# Designing a minibinder against the molybdopterin synthase catalytic subunit

The target is the catalytic subunit of molybdopterin synthase, an enzyme that helps build the molybdenum cofactor.

Target sequence: MDDVKLTTDILSVERAVQTVTDPSCGAVSMFLGTTRDNFDGKKVVRLEYEAYESMAEKQLNKLCIEMRQKWDLHNILIHHRLGLVPVTESSVMIVISSAHRRESLEAVQYCIDQLKATVPIWKKEIYDEGDGCWKANKECSWASKS

Starting design, a 76-residue minibinder: DFTLDDILDLVGIDDDDDDDREYYLIVMSEPEGERVYLLTVVDKDNGDVRSFILFVDANGNRRLYPYPPGVTVRFV

Folding the sequences together gives this model.
């Protein structure tokens, strides 16, 4: 089963692991992309994600097909969050089950690398460059007003 | 396919002033013809950044989305 989703909802690791777990599989492998508080020496407050959703979904489904051609995988879950993702929250979750650990570990690494290379999801970066929120990143005027 | 010059014309940027600007173009494409272009324009004198996303569907229909000045946009 392939579970590909772009969502504004908070990503649930517990539900994702339950969804991909199967009695025939001895491994569940996962990647979480989380928002760090720094980027290029600037303090990051939050990221906002946008996507070309129809193309992004097509590319994510194609990626599932490609991975199944390379590895024997059971369940594949790829969820990417859209909209505001605060520092420490997850923007992307890849969870894959397989009979043995090698297949899902290798597939997860391939998946995130190819997602970044081929899936049209982008981020707007909102920075805090000073003494607080009223001095938000001067290059991002809408962040200072929110 | 759109070249850098094509996209600059589309967004209304005159490239006669090239020594004052830097241009960065990243393209994501898929075999059935859908494409996304990310254009970043940097003014070398003051460091101002403008970002533009151009979507092209399988039929060649296009949408241009300019971002406000100072908004940094990157593919994930």
């Amino acid at each position: 089963m392939d579970d590909v989703k772009l969502t504004t909802d908070i990503l649930s690791v517990e539900r994702a692991v339950q969804t991909v777990t199967d009695p025939s599989c001895g491994a569940v492998s996962m990647f979480l992309g989380t928002t760090r508080d720094n980027f290029d020496g600037k303090k990051v407050v939050r990221l906002e994600y946008e996507a070309y959703e129809s193309m992004a979904e097509k590319q994510l489904n194609k990626l599932c097909i490609e991975m199944r051609q390379k590895w024997d995988l059971h369940n594949i879950l790829i969820h990417h969050r859209l909209g505001l993702v605060p520092v420490t929250e997850s923007s992307v979750m890849i969870v894959i089950s397989s009979a043995h650990r090698r297949e899902s570990l290798e597939a997860v690494q391939y998946c995130i690398d190819q997602l970044k290379a081929t899936v049209p999801i982008w981020k707007k970066e909102i920075y805090d460059e000073g003494d607080g929120c009223w001095k938000a990143n001067k290059e991002c005027s809408w962040a200072s007003k929110s | 396919d759109f070249t850098l010059d094509d996209i600059l014309d589309l967004v209304g940027i005159d490239d006669d002033d090239d020594d004052d600007r830097e241009y960065y173009l990243i393209v994501m494409s898929e075999p059935e013809g859908e494409r996304v272009y990310l254009l970043t324009v940097v003014d070398k004198d003051n460091g101002d950044v403008r970002s533009f996303i151009l979507f092209v569907d399988a039929n060649g229909n296009r949408r241009l989305y300019p971002y406000p000045p100072g908004v940094t946009v990157r593919f994930v």

The binder's fifth and last strand runs alongside a target strand, with binder Thr72, Ser- or Arg-sized position 74 and Val76 making backbone hydrogen bonds to target Glu125, Lys123 and Ile121. Binder Ile53, Phe55, Val73 and Phe75 gather around target Trp122. Nearby, binder Met28 rests on target Thr118, Val119 and Pro120, while binder Glu30 and Glu34 form salt bridges with Lys58 on a target helix.

All structures and binding effects here are computed, and none has been tested experimentally. Each mutant is made from, and compared with, the parent sequence, meaning the best design so far.

1. F75A and V76A trim the end of the binder's last strand. Phe75 leans on target Trp122, and Val76 sits against target Tyr49, Ile121 and Trp122 while its backbone bonds to Lys116 and Ile121. The mutant is expected to be a weaker binder, and it has no reliable pose. Alanine can keep backbone bonds but buries little surface, so hydrophobic bulk at one or both positions probably matters.

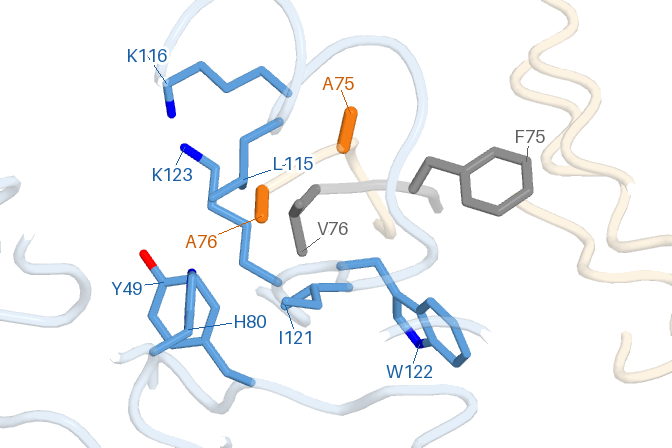
F75A and V76A near target Tyr49, Ile121 and Trp122, with old side chains in gray, new ones in orange and target residues in blue. In every panel, a dashed line is a polar contact in that particular model; the description keeps to bonds found in a majority of the models.

2. M28Q and F75Q put amides in place of first-strand Met28, which covers target Thr118 to Pro120, and Phe75, which touches target Trp122. A far weaker binder is expected. The model cannot place this mutant with confidence. Burying polar groups against greasy surfaces is a plausible cost, though either substitution could be responsible.

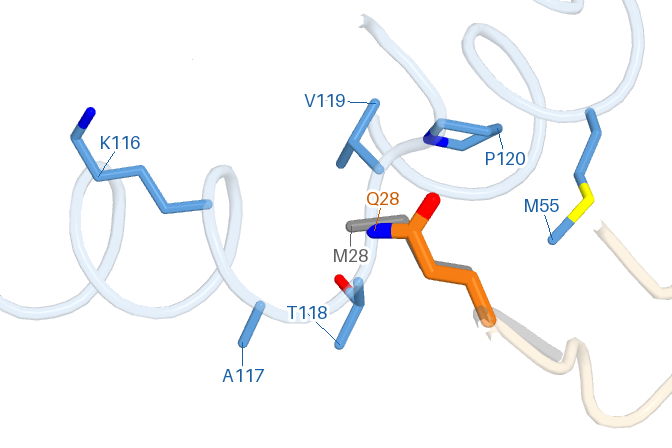
M28Q beside target Thr118, Val119 and Pro120.

3. Y65K changes a fourth-strand tyrosine with no consistent target contact. R74S shortens an arginine that touches target Phe39 and Lys123 and forms salt bridges with Asp40 and Glu125. This mutant is expected to be a stronger binder and becomes the parent sequence. The pose shifts, and Lys65 pairs with target Glu50. Ser74 gives up the arginine's salt bridges but keeps the backbone pairing with Lys123 and adds a hydrogen bond to it. The new charge pair may help, as may the smaller side chain, but their effects cannot be separated.

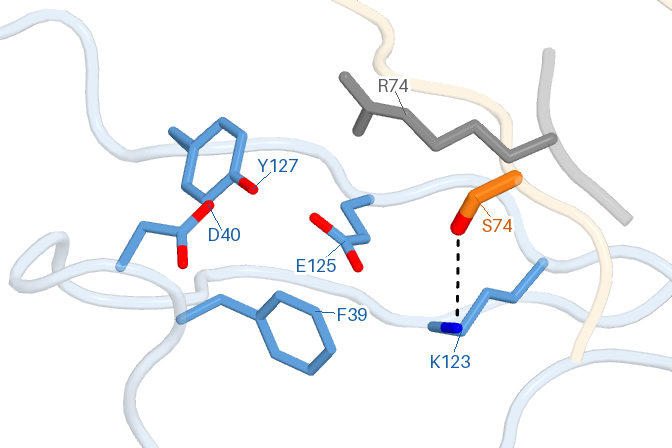
R74S with target Phe39, Asp40, Lys123 and Glu125.

4. M28F puts a ring where methionine meets target Thr118 to Pro120, and R50D reverses the charge of a third-strand arginine lying against target Trp142. The expected result is a far weaker binder. No dependable pose emerges. A rigid ring may fit poorly at position 28, and aspartate cannot lie across tryptophan as arginine can.

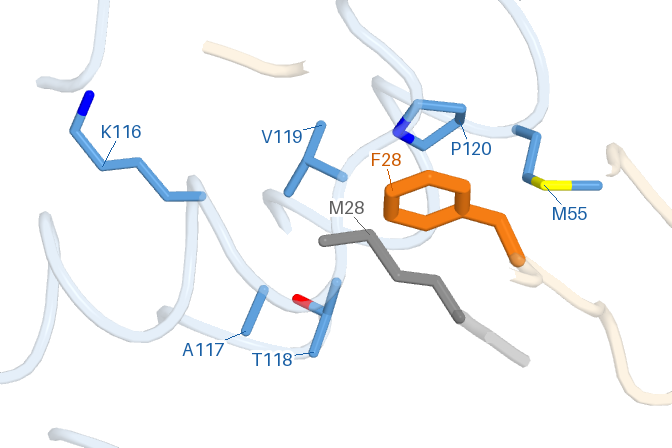
M28F next to target Thr118, Val119 and Pro120.

5. M28F now comes with E34Y. Besides Met28's contact with the target's 118–120 stretch, this affects second-strand Glu34, which hydrogen-bonds to target Tyr52 and Ser54, touches Met55 and pairs with Lys58. The mutant is expected to be a far weaker binder, and its placement is uncertain. Tyrosine cannot make the salt bridge. Phe28 is also suspect, being shared with the previous mutant, although it is never tested alone.

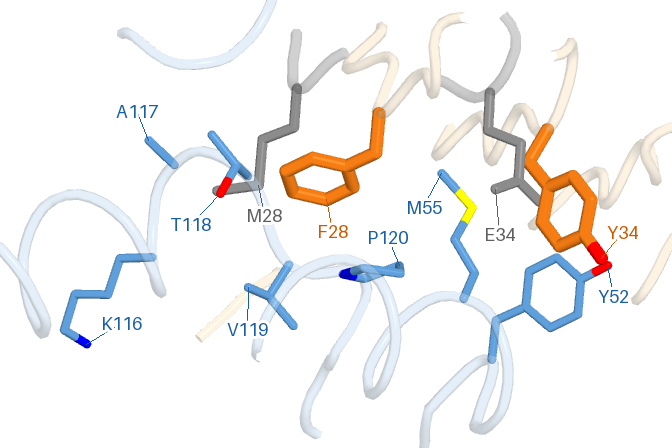
M28F and E34Y near target Tyr52, Met55 and Pro120.

6. I13L alters a loop residue that grazes target Trp142, and D57L replaces a third-strand aspartate that just reaches target Tyr52. Together they are expected to make a far weaker binder, with no trustworthy pose. Such faint contacts do not explain the loss, which might arise within the binder's own fold.

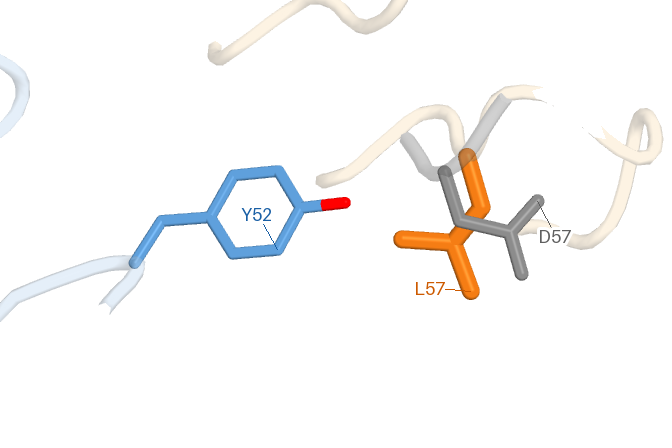
D57L near target Tyr52.

7. I13M revisits the loop residue at the edge of target Trp142, while R35H replaces a second-strand arginine that brushes target Tyr52 and Met55. A weaker binder is expected. Met13 makes no lasting contact, and His35 stays as peripheral as the arginine. The pose moves and binder Ser74 loses its extra hydrogen bond to target Lys123, so the harm may be indirect.

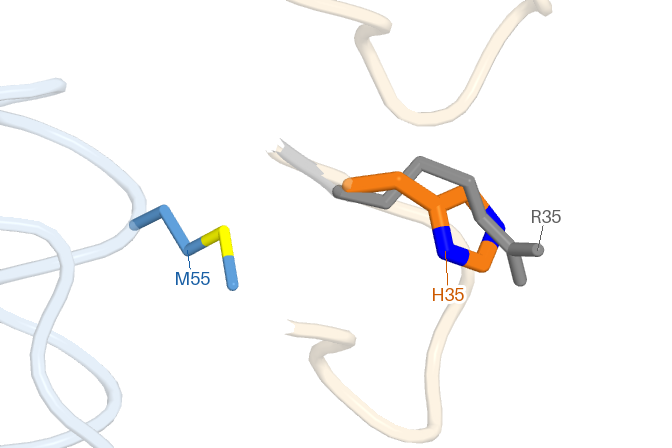
R35H near target Met55.

8. I53L and F75D both change binder residues touching target Trp122, with Phe75 also reaching Pro120. The mutant is expected to be a far weaker binder. It finds no convincing pose. Burying a carboxylate against tryptophan and proline is the likelier problem, consistent with the earlier losses involving Ala75 and Gln75, though leucine's different branching could contribute.

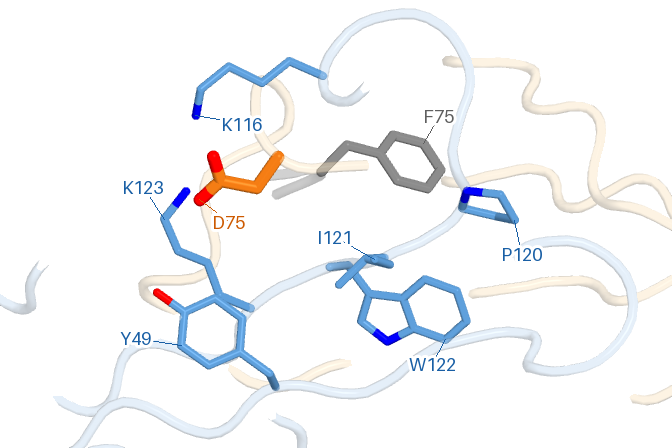
F75D beside target Pro120 and Trp122.

9. E30A removes a first-strand glutamate that touches target Met55 and pairs with Lys58. F52L changes a third-strand residue with no regular target contact. The mutant is expected to be about as strong a binder as the parent sequence, which stays. Ala30 still touches target Met55, while binder Glu34 loses its hydrogen bonds to target Tyr52 and Ser54. The salt bridge from position 30 seems dispensable, perhaps because water competes for such surface charges.

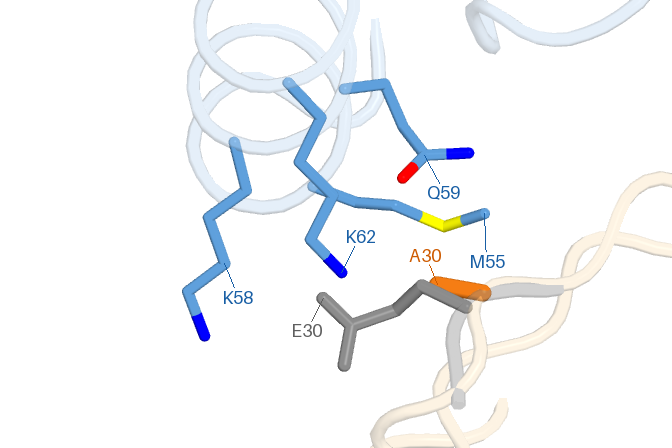
E30A with target Met55 and Lys58.

10. F55M acts alone, replacing a third-strand ring that sits against target Tyr52 and Trp122. The expectation is a stronger binder, and the substitution is carried forward. Binder Met55 keeps the same partners, the pose adjusts, and binder Tyr67 now presses against target Glu50. A flexible hydrophobic chain probably settles against these aromatic residues more easily than a rigid ring.

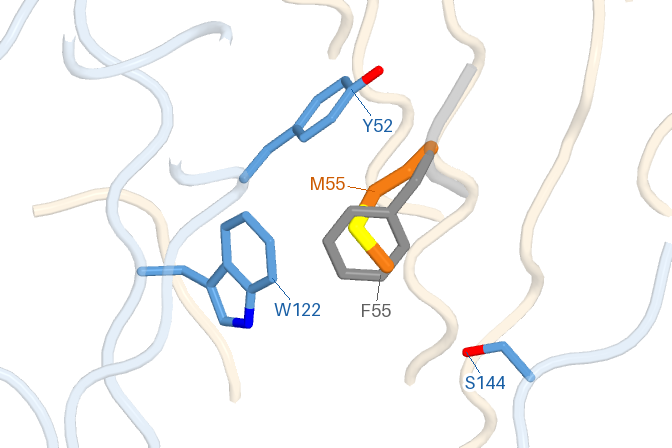
F55M with target Tyr52 and Trp122.

11. F2L, near the binder's N terminus, and I26Q, in its first strand, replace residues that make no sustained target contact. The pair is expected to give a stronger binder, and both join the parent sequence. Leu2 remains off the interface, but Gln26 lies against target Trp142 and hydrogen-bonds to its backbone. Binder Thr40 also gains contact with that tryptophan. These contacts favor Gln26 as the explanation without ruling out Leu2.

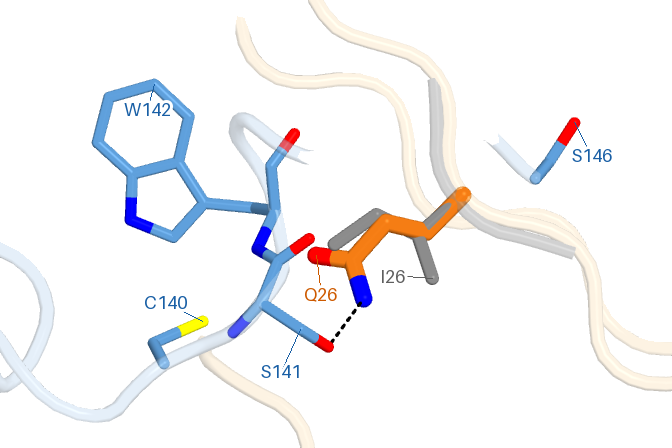
I26Q near target Ser141 and Trp142.

12. E22R reverses a first-strand charge that has no stable partner on the target, and M28K replaces the methionine over target Thr118 to Pro120. Neither a stronger nor a weaker binder is expected, so neither substitution is kept at this point. Arg22 finds no partner either. Lys28 touches Thr118 and Val119 and hydrogen-bonds to the backbone of Lys116 and Val119, which may offset losing contact with Pro120.

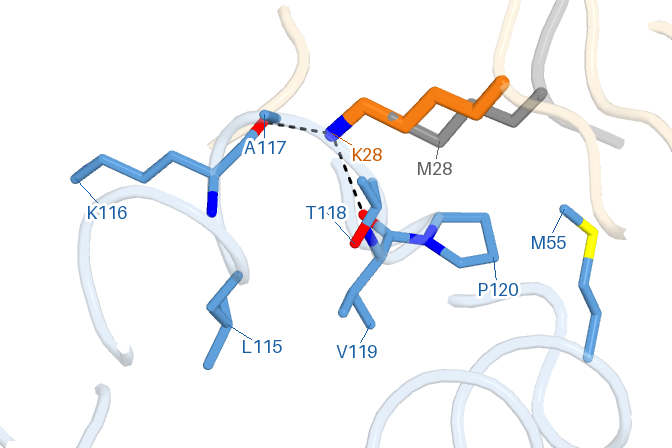
M28K with target Lys116, Thr118, Val119 and Pro120.

13. M28Q is paired with V76T. Met28 covers target Thr118 to Pro120, and terminal Val76 nestles against target Tyr49, Ile121 and Trp122. This mutant is expected to be a weaker binder. Gln28 touches Thr118 and bonds to the backbone of Ala117. Thr76 keeps its backbone bonds and its contact with Ile121 but loses Tyr49 and Trp122. Binder Gln26 also drops its bond to target Trp142, while binder Val49 picks up target Ala136. Reduced hydrophobic contact at both substituted sites is a likely cause.

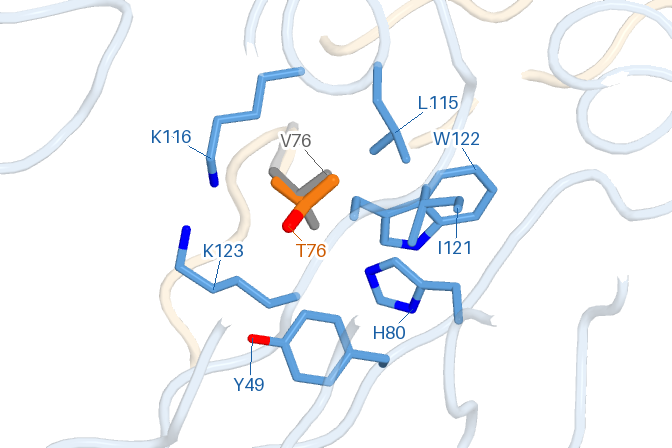
V76T among target Tyr49, Ile121 and Trp122.

14. V56A trims a third-strand residue at the fringe of target Tyr52, and G70Q adds a side chain to a loop that skims target Glu125 and Trp134. A far weaker binder is expected, and the complex cannot be modeled with confidence. The contacts offer little explanation. Glycine may permit a turn needed before the last strand, or valine may support the sheet.

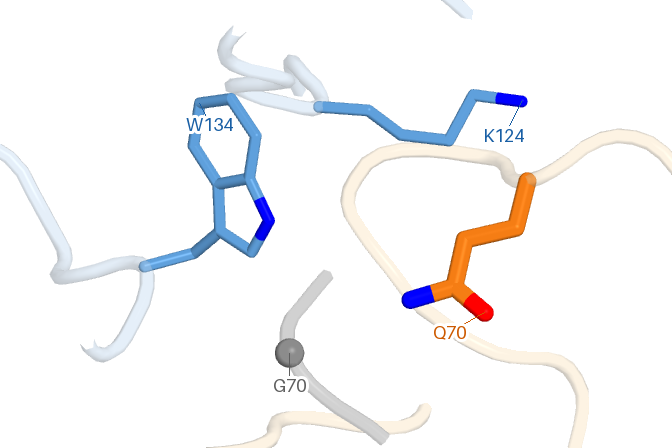
G70Q near target Lys124 and Trp134.

15. Y24H and L25D change first-strand neighbors. Tyr24 rests on target Trp142 and Ala143, and Leu25 only lightly meets target Ser146. The mutant is expected to be a comparable binder and is not carried forward. His24 retains contact with Trp142, Asp25 has no steady partner, and binder Gln26 loses its bond to the Trp142 backbone. This edge of the interface appears forgiving.

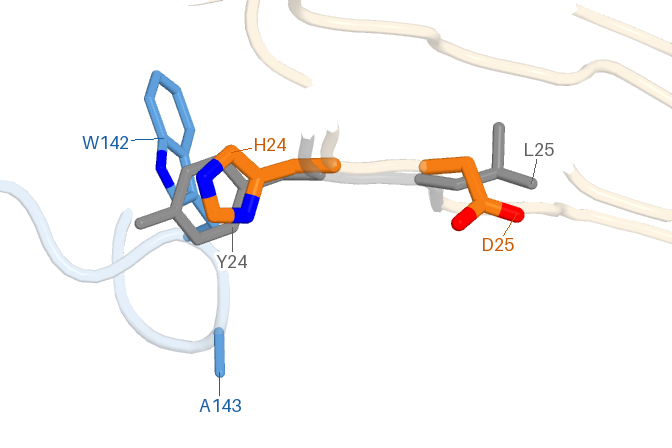
Y24H and L25D beside target Trp142 and Ala143.

16. M28K returns with E30N. In the parent sequence, Met28 lies on target Thr118 to Pro120 and Glu30 touches target Met55. The combination is expected to be a stronger binder, and it becomes the parent sequence. Lys28 again bonds to the backbone of Lys116 and Val119, while Asn30 keeps Met55 and hydrogen-bonds to Gln59. Binder Glu34 and Val36 gain packing on target Lys58 and Trp122, respectively, although binder Gln26, Glu32 and Glu34 lose polar contacts. Since Lys28 brought no gain alongside Arg22, the benefit may come from Asn30 or from the pair.

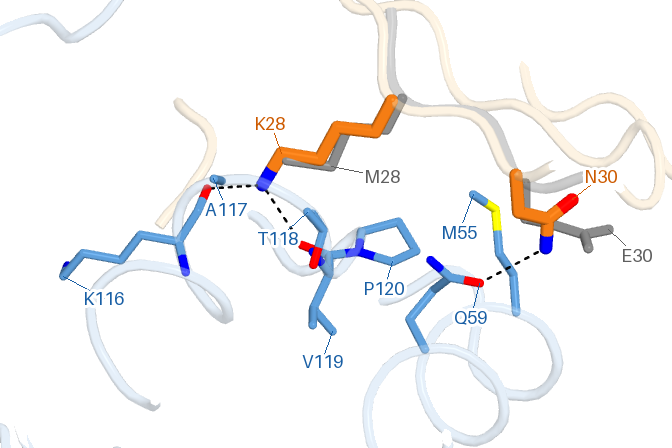
M28K and E30N with target Met55, Gln59, Lys116 and Val119.

17. E32D shortens a binder loop residue paired with target Lys62, and N46S changes another whose backbone bonds to target Lys135. An equally strong binder is expected, more or less, so the parent sequence stands. Asp32 pairs with Lys58 instead, and Ser46 keeps only a glancing contact with Lys135. Trading one lysine for another plausibly costs little.

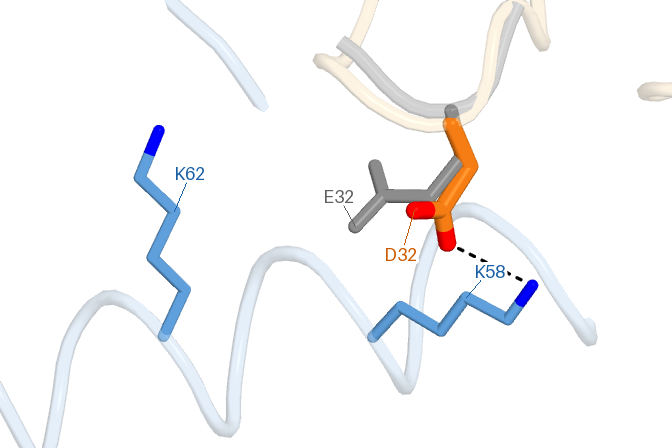
E32D with target Lys58 and Lys62.

18. Y24R replaces the tyrosine against target Trp142, and E32D again shortens the partner of target Lys62. The mutant is expected to be a similar binder and is not kept. Arg24 makes no persistent contact, and Asp32 once more switches to Lys58. The ring at position 24 apparently contributes little.

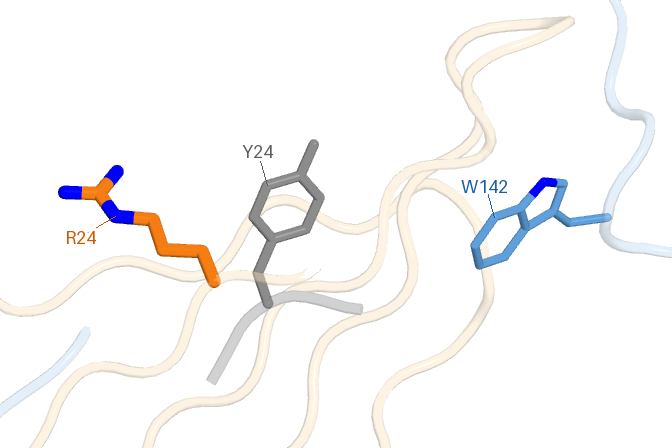
Y24R near target Trp142.

The best design overall is mutant 16, which carries F2L, I26Q, M28K, E30N, F55M, Y65K and R74S. It is expected to be a far stronger binder than the starting design, and its interface is modeled with confidence.

Final sequence: DLTLDDILDLVGIDDDDDDDREYYLQVKSNPEGERVYLLTVVDKDNGDVRSFILMVDANGNRRLKPYPPGVTVSFV

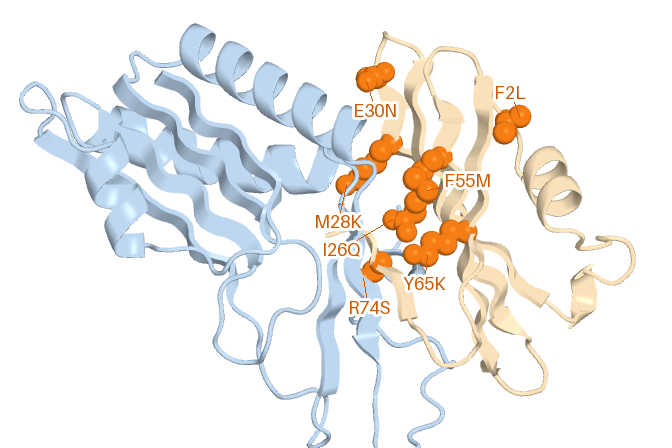
The final complex, with the target in pale blue, the binder in pale orange and side chains that differ from the start as orange spheres.

The predictions favor a binder that pairs its backbone with the target strand from Ile121 to Glu125 and surrounds target Trp122 with hydrophobic side chains, here Val36, Ile53, Met55, Val73, Phe75 and Val76. The clearest single preference is methionine over phenylalanine at binder position 55, against target Tyr52 and Trp122.

Around that core, the models favor well-placed polar groups. Binder Lys28 reaches the backbone of target Lys116 and Val119, Asn30 meets target Gln59, and Glu34 pairs with target Lys58. Binder Lys65 and Tyr67 engage target Glu50, and a small serine suffices at position 74. Gln26 arrives with a predicted gain, though its contact with target Trp142 does not persist. Positions 24 and 32 look tolerant.

The predictions argue against small, polar or charged replacements for binder Phe75 and Val76, and against aromatic rings at positions 28 and 34, though this evidence comes from paired substitutions. They also suggest caution at binder positions 13, 35, 56, 57 and 70, where paired changes are expected to weaken binding even though these residues hardly reach the target.